A self-test on binder design against a TfoX C-terminal domain-containing protein

The target is a TfoX C-terminal domain-containing protein from Actinomycetota. The binder is a 93-residue minibinder. The structures are models, and the effect of each replacement is inferred from how a structure predictor rates the interface, so nothing here is measured.

Target sequence: MTAPDCAFGLTKLPNIGKQTAALLEAAGIATPAELRRVGSVDAAVRMAAVRPDDPPCRSMLSGLEGAIRGVRWHVIPQHQREALWREYQLRLAAQARQAGESPG
Starting design sequence: SGHFFRIGNVNAFLYRKKKKGYVAVFFQLPGLPSIVANSKLLKRILGKNPKKISKEFIKKVAEEVDKEVRGKEISNEEFRKIVERAFRKVLKQ

Modelled complex:
């Protein structure tokens, strides 16, 4: 499960340890460039699908955004972190409705 | 383990957790959020156990999605519908 040290620099990003890097790889995000392209909220949604029993928490989502910006997550203003969390929760709720929809 | 496919502008990714027997598939167009099809959604769409979804099946779905989206501006909702239709179409093949 652990990503190798040559996982192309994900663990070199702020806020991203080996476990988060491995989860990103499982979610189809192997490089910092891919993480920037995908964005923090979309990445978290994918990570939640890969690990439904322990989806990204608030601090992990902020950590992803910080990694994208190149800063430690607590540097991000609280209102922005709250907005990201809200967007992520809305995406999860929409996904749950989609999965519960009746065929046809 | 994961398998990546790029067909035109469509990125697709198949994740399989063999020990737990569940699967997730992601489809992405540039500029749009990913469409996520986890085991629950796949079971609803396919009407059967998604544990046996092959890489070849997902590649064919991505190819069908590419045909539907090529040359068009697509909303996220329409992209979601295209992905679902593609799954059903390939399933019938």
């Amino acid at each position: 499960m652990t990503a190798p040290d040559c996982a192309f620099g994900l663990t070199k990003l702020p806020n991203i340890g080996k476990q988060t890097a491995a989860l990103l790889e499982a979610a189809g995000i192997a490089t910092p460039a891919e993480l920037r392209r995908v964005g923090s909220v979309d990445a978290a949604v994918r990570m939640a699908a890969v690990r439904p029993d322990d989806p990204p928490c608030r601090s992990m989502l902020s950590g992803l955004e910080g990694a994208i910006r190149g800063v430690r997550w607590h540097v991000i203003p609280q209102h922005q972190r709250e907005a990201l969390w809200r967007e992520y929760q809305l995406r999860l709720a929409a996904q749950a409705r989609q999965a519960g929809e009746s065929p046809g | 383990s994961g398998h990546f496919f790029r067909i035109g502008n469509v990125n697709a990714f198949l994740y399989r957790k063999k020990k737990k027997g569940y699967v997730a598939v992601f489809f992405q167009l540039p500029g749009l959020p990913s469409i996520v099809a986890n085991s629950k959604l796949l079971k609803r769409i396919l009407g059967k156990n998604p544990k046996k979804i092959s890489k070849e099946f997902i590649k064919k779905v991505a190819e069908e999605v590419d045909k539907e989206v090529r040359g068009k501006e697509i909303s996220n909702e329409e992209f979601r519908k295209i992905v679902e239709r593609a799954f059903r179409k390939v399933l019938k093949q």

In the starting model, the binder lays a sheet, a loop and a helix across the target. On the sheet, F13, Y15 and F26 cover a small nonpolar patch made by the target's A26, A27, A49 and V50, with G28 at its edge. Y22 rests on the target's V50 and P52, and Q28 hydrogen-bonds to its R46. In the loop, S34 bonds to the target's D42, R46 and R91, while P33 lies against R91. On helix 1, L41 and R44 meet the end of a target helix at Q98 and A99, and R80 on helix 3 also reaches Q98.

Each variant is made from the running best, which at first is the starting design. A variant takes over that role only if it ranks better.

1. Q: A24 sits on strand 3, in the middle of the sheet. What happens with the replacement A24E?
A: The variant ranks far worse, and the starting design remains the running best. A24 only grazes the target's A49. With E24 the model no longer settles on a placement for the binder, so there are no new contacts to read. A likely reason is that a larger, charged side chain is a poor match for the small, nonpolar surface at A49.

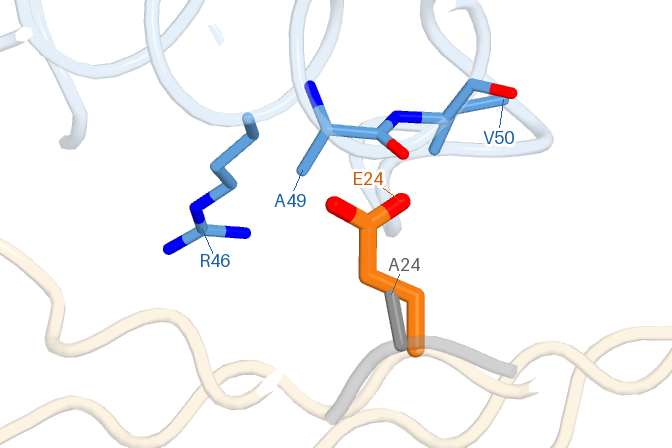
A24E, with the old side chain in gray, the new one in orange and the target's R46, A49 and V50 in blue. These views use one predicted model apiece and draw its polar contacts as dashes; a bond that most other predictions lack is treated as absent in the text.

2. Q: Three replacements come together: Y22M on strand 3, P33E in the loop and R44H on helix 1. How does the variant fare?
A: It is computed to be strongly unfavorable, and the running best is unchanged. Before the change, Y22 rests on the target's V50 and P52, P33 lies against R91, and the R44 side chain bonds to the backbone of Q98 and A99. Afterward the model gives no reliable placement. Losing the long, charged arm of R44 may matter, but this variant cannot say which replacement does the harm.

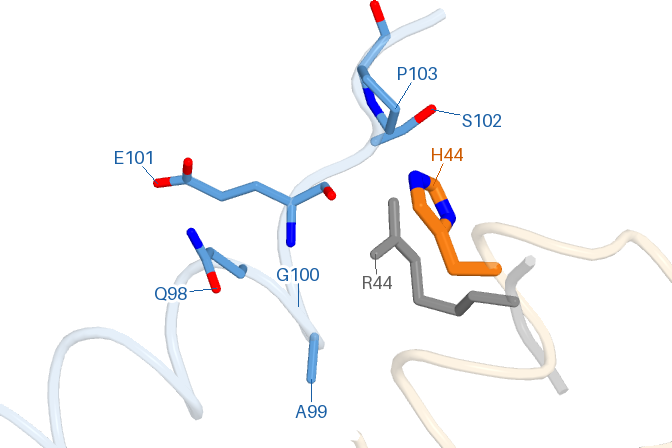
R44H, shown with the target's Q98, A99, G100, E101, S102 and P103.

3. Q: A37 is on strand 4 and has no steady contact with the target. What does A37L do?
A: It comes out ahead in the prediction, and the design with L37 becomes the running best. L37 does not settle against the target either. The changes are next door: binder V36 now rests on the target's V45, and its backbone hydrogen-bonds to Q95, while Y22 loses its hold on V50. The benefit is probably indirect, with the larger side chain shifting its neighbors, though the contacts do not prove it.

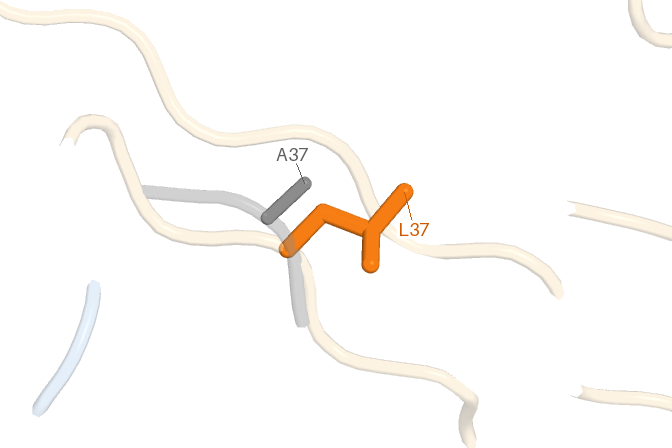
A37L, with no target residue close enough to be drawn.

4. Q: S34 is the loop residue facing the target's D42, R46 and R91. What is the effect of S34H?
A: This variant ranks far worse, so L37 is carried forward without it. The S34 backbone bonds to the target's D42 and R91, and its small side chain bonds to D42 and R46. With H34 the modelled placement becomes unreliable. Histidine is polar too, so size is the likelier problem: a bulkier ring may not fit where serine does.

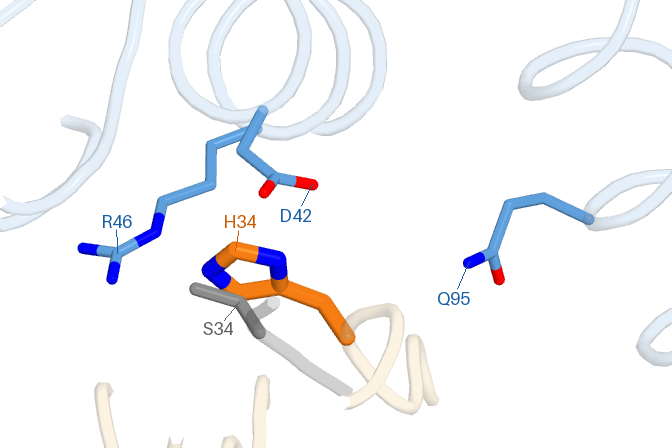
S34H, shown with the target's D42, R46 and Q95.

5. Q: N11D and Y15H on strand 2 are combined with L41V on helix 1. Is the set favorable?
A: Yes, it ranks better, and all three replacements enter the running best. D11 comes near the target's R37, an opposite charge. H15 gives up Y15's packing on A26 but bonds through its side chain to that residue's backbone, and it still rests on V50. V41 covers Q98 and A99 just as L41 did. Elsewhere, binder N38 gains packing on A49 and a bond to Q95, while binder R6 ends up near R37, a like charge. The added polar contacts may explain the gain, but no single replacement can be credited.

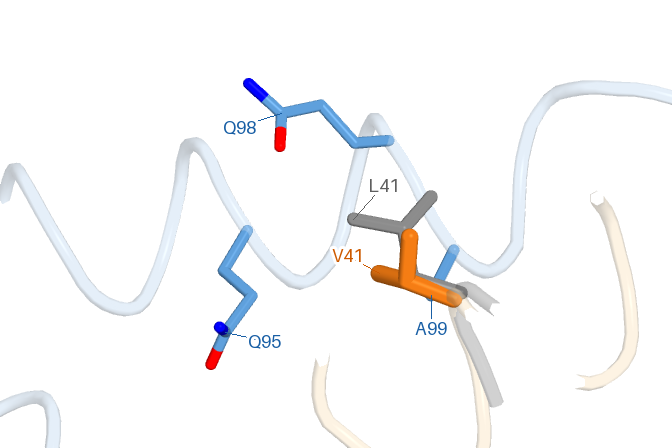
L41V, shown with the target's Q95, Q98 and A99.

6. Q: F26 lies at the center of the sheet's contact with the target. What follows from F26R?
A: The variant is predicted to hurt badly, and the running best stays as it was. F26 rests on the target's A27, R46 and V50. Once arginine replaces it, the model finds no dependable placement. Charge offers a simple explanation: R26 would bring a positive group toward the target's own R46 and give up an aromatic ring over nonpolar A27 and V50.

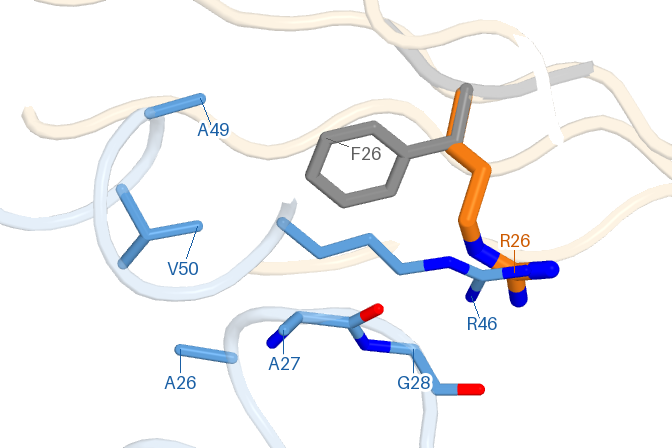
F26R, shown with the target's A26, A27, G28, R46, A49 and V50.

7. Q: N38 on strand 4 touches the target's A49 and Q95. What does N38D change?
A: Very little: the variant ranks about level with the running best, which is kept. D38 still lies against A49 and Q95 but loses the hydrogen bond to Q95, while binder V36 gains packing on that same residue. The two side chains are nearly equal in size, which may be why the packing survives, and the lost bond seems to carry little weight.

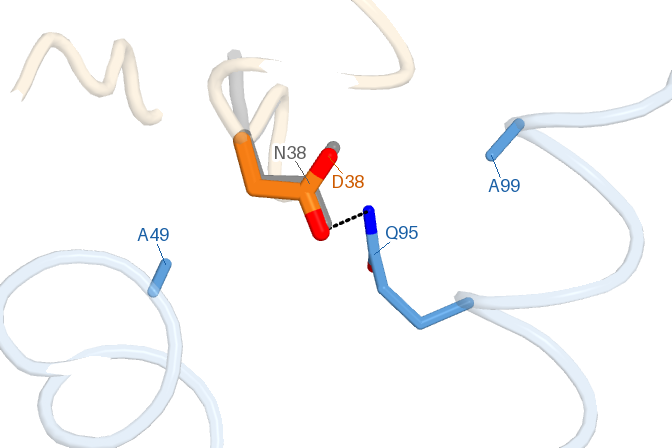
N38D, shown with the target's A49, Q95 and A99.

8. Q: In the running best, Y22 on strand 3 rests on the target's P52. How does Y22K compare?
A: The outcome is practically a tie, so Y22 stays. K22 makes no steady contact with the target, which means the packing on P52 disappears without a clear penalty. The inference is that this ring sits at the margin of the interface, where an aromatic side chain is not strictly needed.

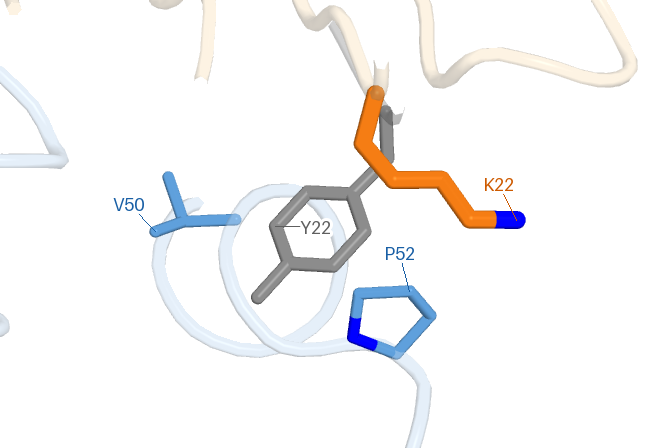
Y22K, shown with the target's V50 and P52.

9. Q: F26W on strand 3, P33R in the loop and R44K on helix 1 are made together. What is the result?
A: This variant falls far behind in the prediction, and none of the three is kept. F26 covers the target's A27, R46 and V50, P33 lightly meets D42 and R91, and the R44 side chain bonds to the backbone of Q98. All of that becomes unreadable, because the new model has no trustworthy placement. R33 would put a positive charge near the target's R91, a possible source of trouble, but the blame cannot be divided among the three here.

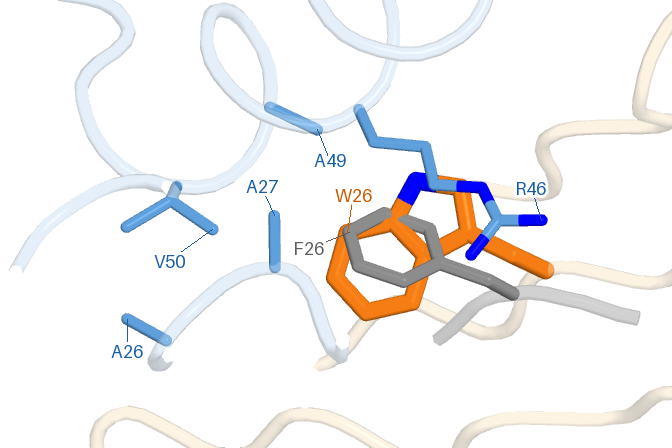
F26W, shown with the target's A26, A27, R46, A49 and V50.

10. Q: K40 on helix 1 skims the target's A99. What does K40M do?
A: It makes no real difference to the ranking, and the running best stands. M40 skims A99 just as K40 does, and binder R44 gains some packing on the same residue. Since the contact is slight both before and after, the lysine's charge appears to matter little here.

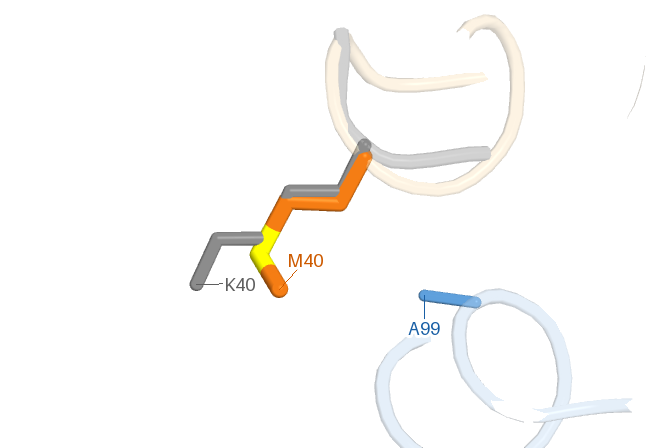
K40M, shown with the target's A99.

11. Q: F13 on strand 2 covers the target's A26, A27 and G28. What happens with F13P?
A: The variant is computed to be far less favorable, and F13 is retained. P13 keeps only the contact with G28. Binder A24 and N38 also lose their packing on A49, and V36 loses V45. A new bond from binder Q28 to D42 and packing of V36 on Q95 do not make up for this. The likely reason is size and aromaticity: proline is too small to cover the alanines as phenylalanine does.

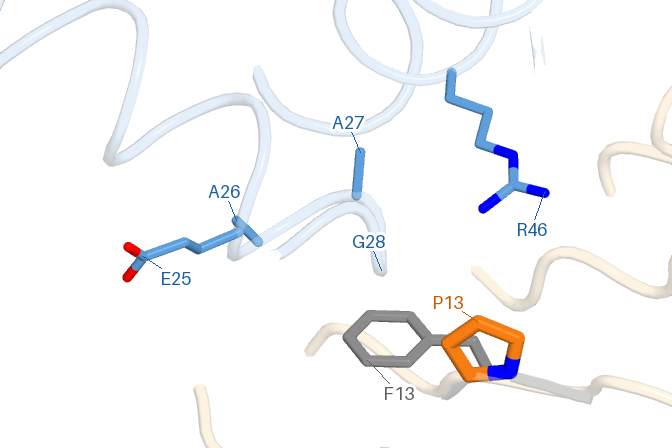
F13P, shown with the target's E25, A26, A27, G28 and R46.

12. Q: Position 26 is tested with an uncharged polar side chain, F26Q. How does it rank?
A: Far worse than the running best, which does not change. The packing of F26 on the target's A27, R46 and V50 has no readable successor, because the binder's placement is no longer predicted with confidence. Glutamine carries no charge, so charge cannot be the whole story at this position. The loss of a nonpolar, aromatic surface fits both this result and that of F26R.

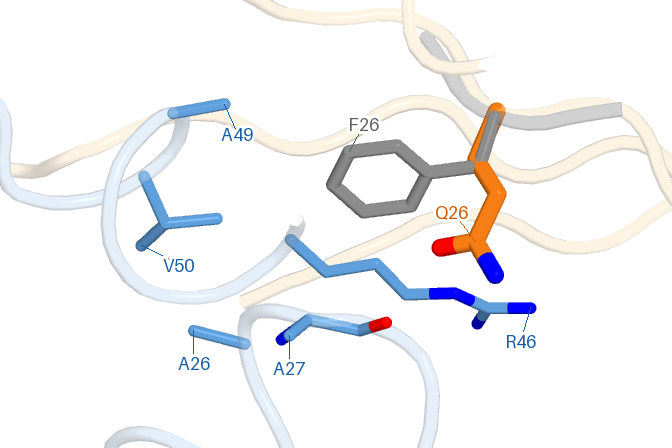
F26Q, shown with the target's A26, A27, R46, A49 and V50.

13. Q: A24V on strand 3, S34P in the loop and R88K on helix 3 are tried as a set. Does the set help?
A: No, it is expected to hurt, and by a large margin; the running best remains. V24 still lies against the target's A49, and position 88 has no steady contact either way. P34 rests on D42, V45 and R46 but loses the serine's hydrogen bonds to D42 and R46. H15 also loses its bond to the backbone of A26, and V36 its backbone bond to Q95. The lost polar contacts at 34 are a plausible cause, though the three replacements are not separated.

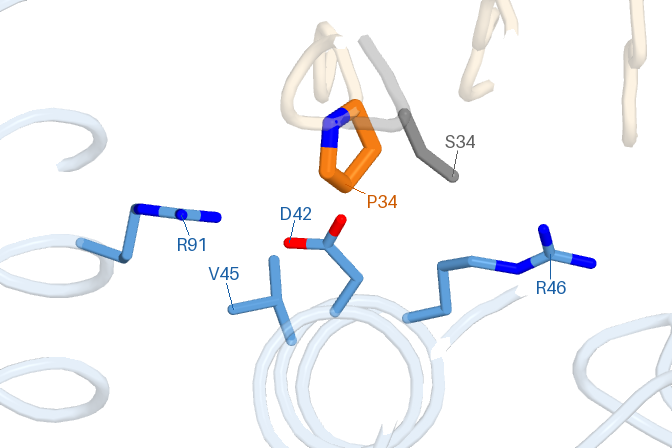
S34P, shown with the target's D42, V45, R46 and R91.

14. Q: H15I on strand 2, Q28V on strand 3 and V41Y on helix 1 arrive together. Where does the variant land?
A: It ranks far worse, leaving the running best in place. I15 loses the side-chain bond to the backbone of the target's A26 and only brushes A26 and V50. V28 loses the bond to R46. Y41 still covers Q98 and A99, but F13 lets go of A26 and A27. New bonds from binder K17 and Y22 to the target's backbone, and a salt bridge from K20 to D53, do not rescue it. Swapping polar side chains for nonpolar ones at 15 and 28 may be costly, but the shares are unknown.

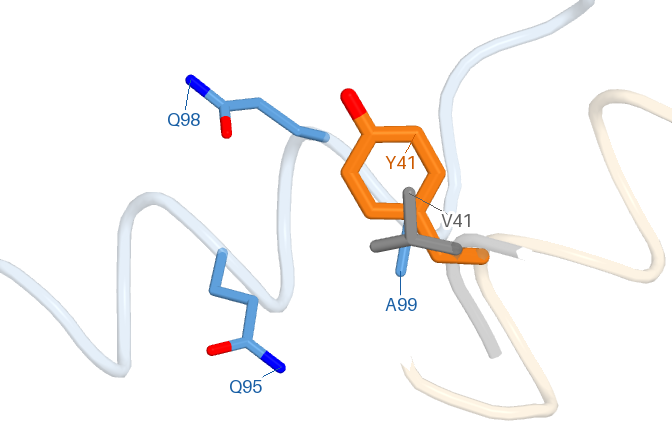
V41Y, shown with the target's Q95, Q98 and A99.

15. Q: F26W now stands alone. How does the larger aromatic ring do?
A: It comes out behind, plainly though not drastically, and F26 is kept. W26 bonds through its side chain to the backbone of the target's A27 and still rests on R46, but the packing on A27 and V50 is gone. Tryptophan is aromatic, so its greater size is the probable drawback.

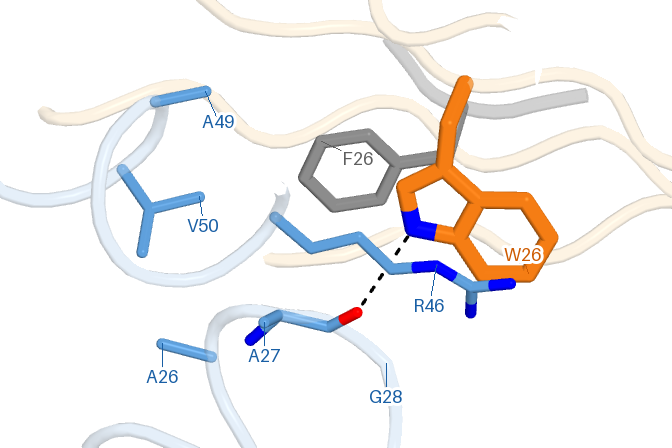
F26W, shown with the target's A26, A27, G28, R46, A49 and V50.

16. Q: Position 37 on strand 4 is revisited with L37V. What is the outcome?
A: The variant ranks better and becomes the running best. L37 only brushed the target's Q95, and V37 has no steady contact at all. Around it, the side chains of binder K17 and Y22 gain bonds to the backbone of V50 and A49, and V36 packs on Q95. In exchange, Y22 leaves P52, V36 leaves V45 and N38 leaves A49. The smaller side chain may let the sheet settle differently, but this mixed exchange does not fully explain the gain.

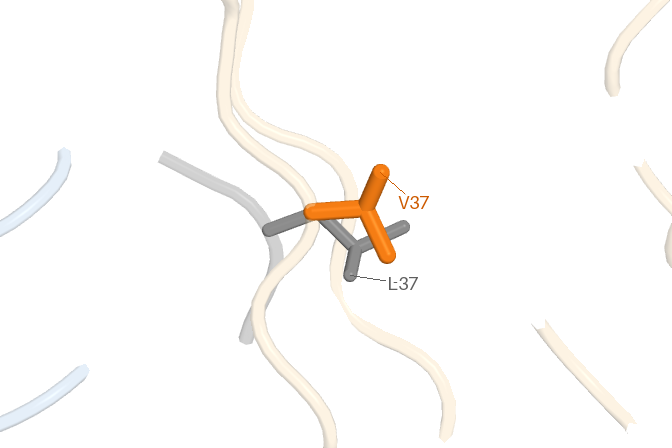
L37V, with no target residue close enough to be drawn.

17. Q: R6Y on strand 1, F26Y on strand 3 and K40E on helix 1 are combined. How does the variant do?
A: It is predicted to be much less favorable, and the running best holds. R6 sits near the target's R37, a like charge, F26 covers A27, R46, A49 and V50, and K40 rests on A99. The new model offers no dependable placement. Adding a polar group to the ring at 26 could be harmful there, but the other two replacements cannot be ruled out.

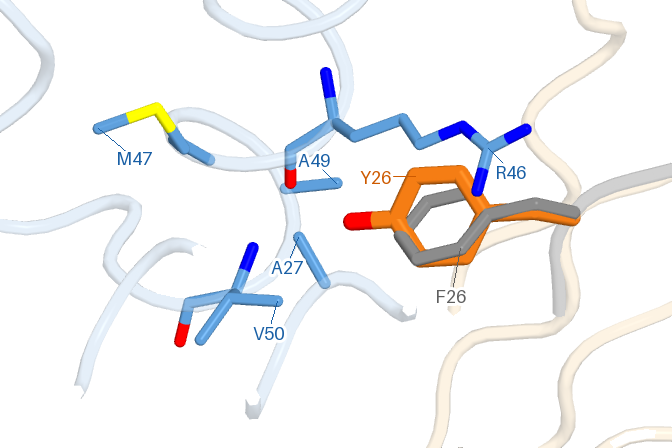
F26Y, shown with the target's A27, R46, M47, A49 and V50.

18. Q: V41 on helix 1 rests on the target's A99. What does V41F bring?
A: A far worse ranking, so V41 stays. F41 moves onto Q98, while binder R44 takes up A99 and R80 bonds to Q98. Meanwhile K17 loses its bond to the backbone of V50, V36 its backbone bond to Q95, and K40 its packing on A99. With only one replacement made, the harm traces to position 41, probably because the ring is too bulky for this spot.

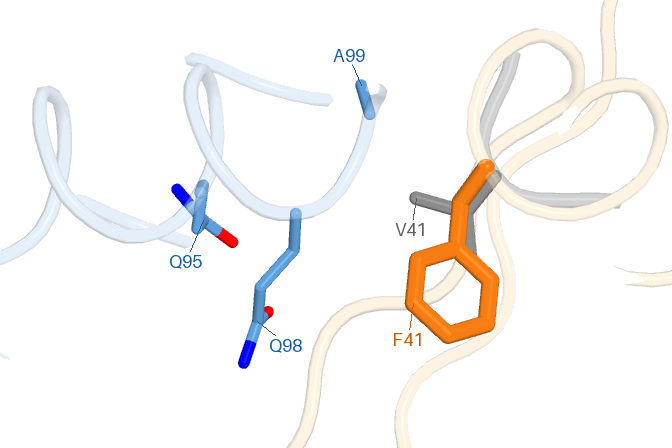
V41F, shown with the target's Q95, Q98 and A99.

The overall best is the design that L37V produced. It differs from the start by N11D, Y15H, A37V and L41V, and it ranks far better in the prediction.

Final design sequence: SGHFFRIGNVDAFLHRKKKKGYVAVFFQLPGLPSIVVNSKVLKRILGKNPKKISKEFIKKVAEEVDKEVRGKEISNEEFRKIVERAFRKVLKQ

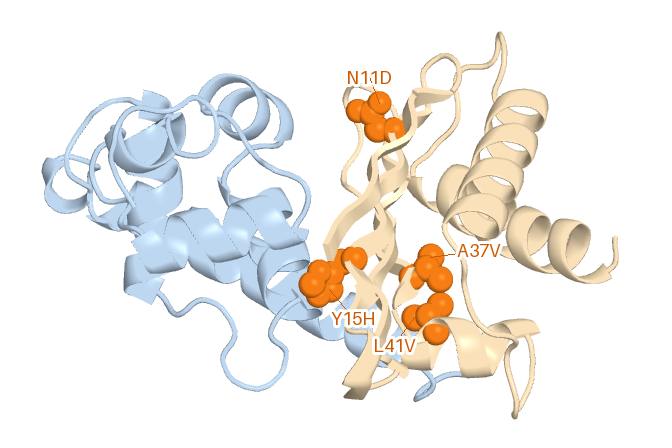
The whole final complex, with the target in pale blue, the binder in pale orange and the side chains that differ from the start as orange spheres.

What does this target want from a binder? The predictions favor an aromatic, nonpolar center. F13 covers the target's A26, A27 and G28, and F26 covers A27, R46, A49 and V50. At 26, arginine and glutamine each fail badly alone and tryptophan is worse, so phenylalanine is the best side chain tried. Tyrosine was tested there only in company. At 13, proline is a poor substitute.

Next to these rings, position 24 favors something small: glutamate is strongly disfavored, while valine remains unjudged on its own.

Around the center, the predictions favor well-placed polar groups. S34 suits the target's D42, R46 and R91, and histidine there does badly; proline also did, but with other replacements. Q28 bonds to D42 and R46, and H15 to the backbone of A26, though neither has been tested alone.

On helix 1, position 41 favors a modest nonpolar side chain against A99. Phenylalanine is clearly too much, and tyrosine failed in a mixed set. R44 reaches Q98, but its value is not isolated.

Position 37 touches nothing steadily, yet leucine ranks above alanine and valine above leucine, so residues behind the interface deserve attention. Positions 22, 38 and 40 look tolerant, since lysine, aspartate and methionine there change little.

What to avoid, then, is charge at 24 or 26, lost aromatic cover at 13 or 26, and bulk at 34 or 41. One question stays open: R6 still sits near the target's R37, and no variant tests that pairing alone.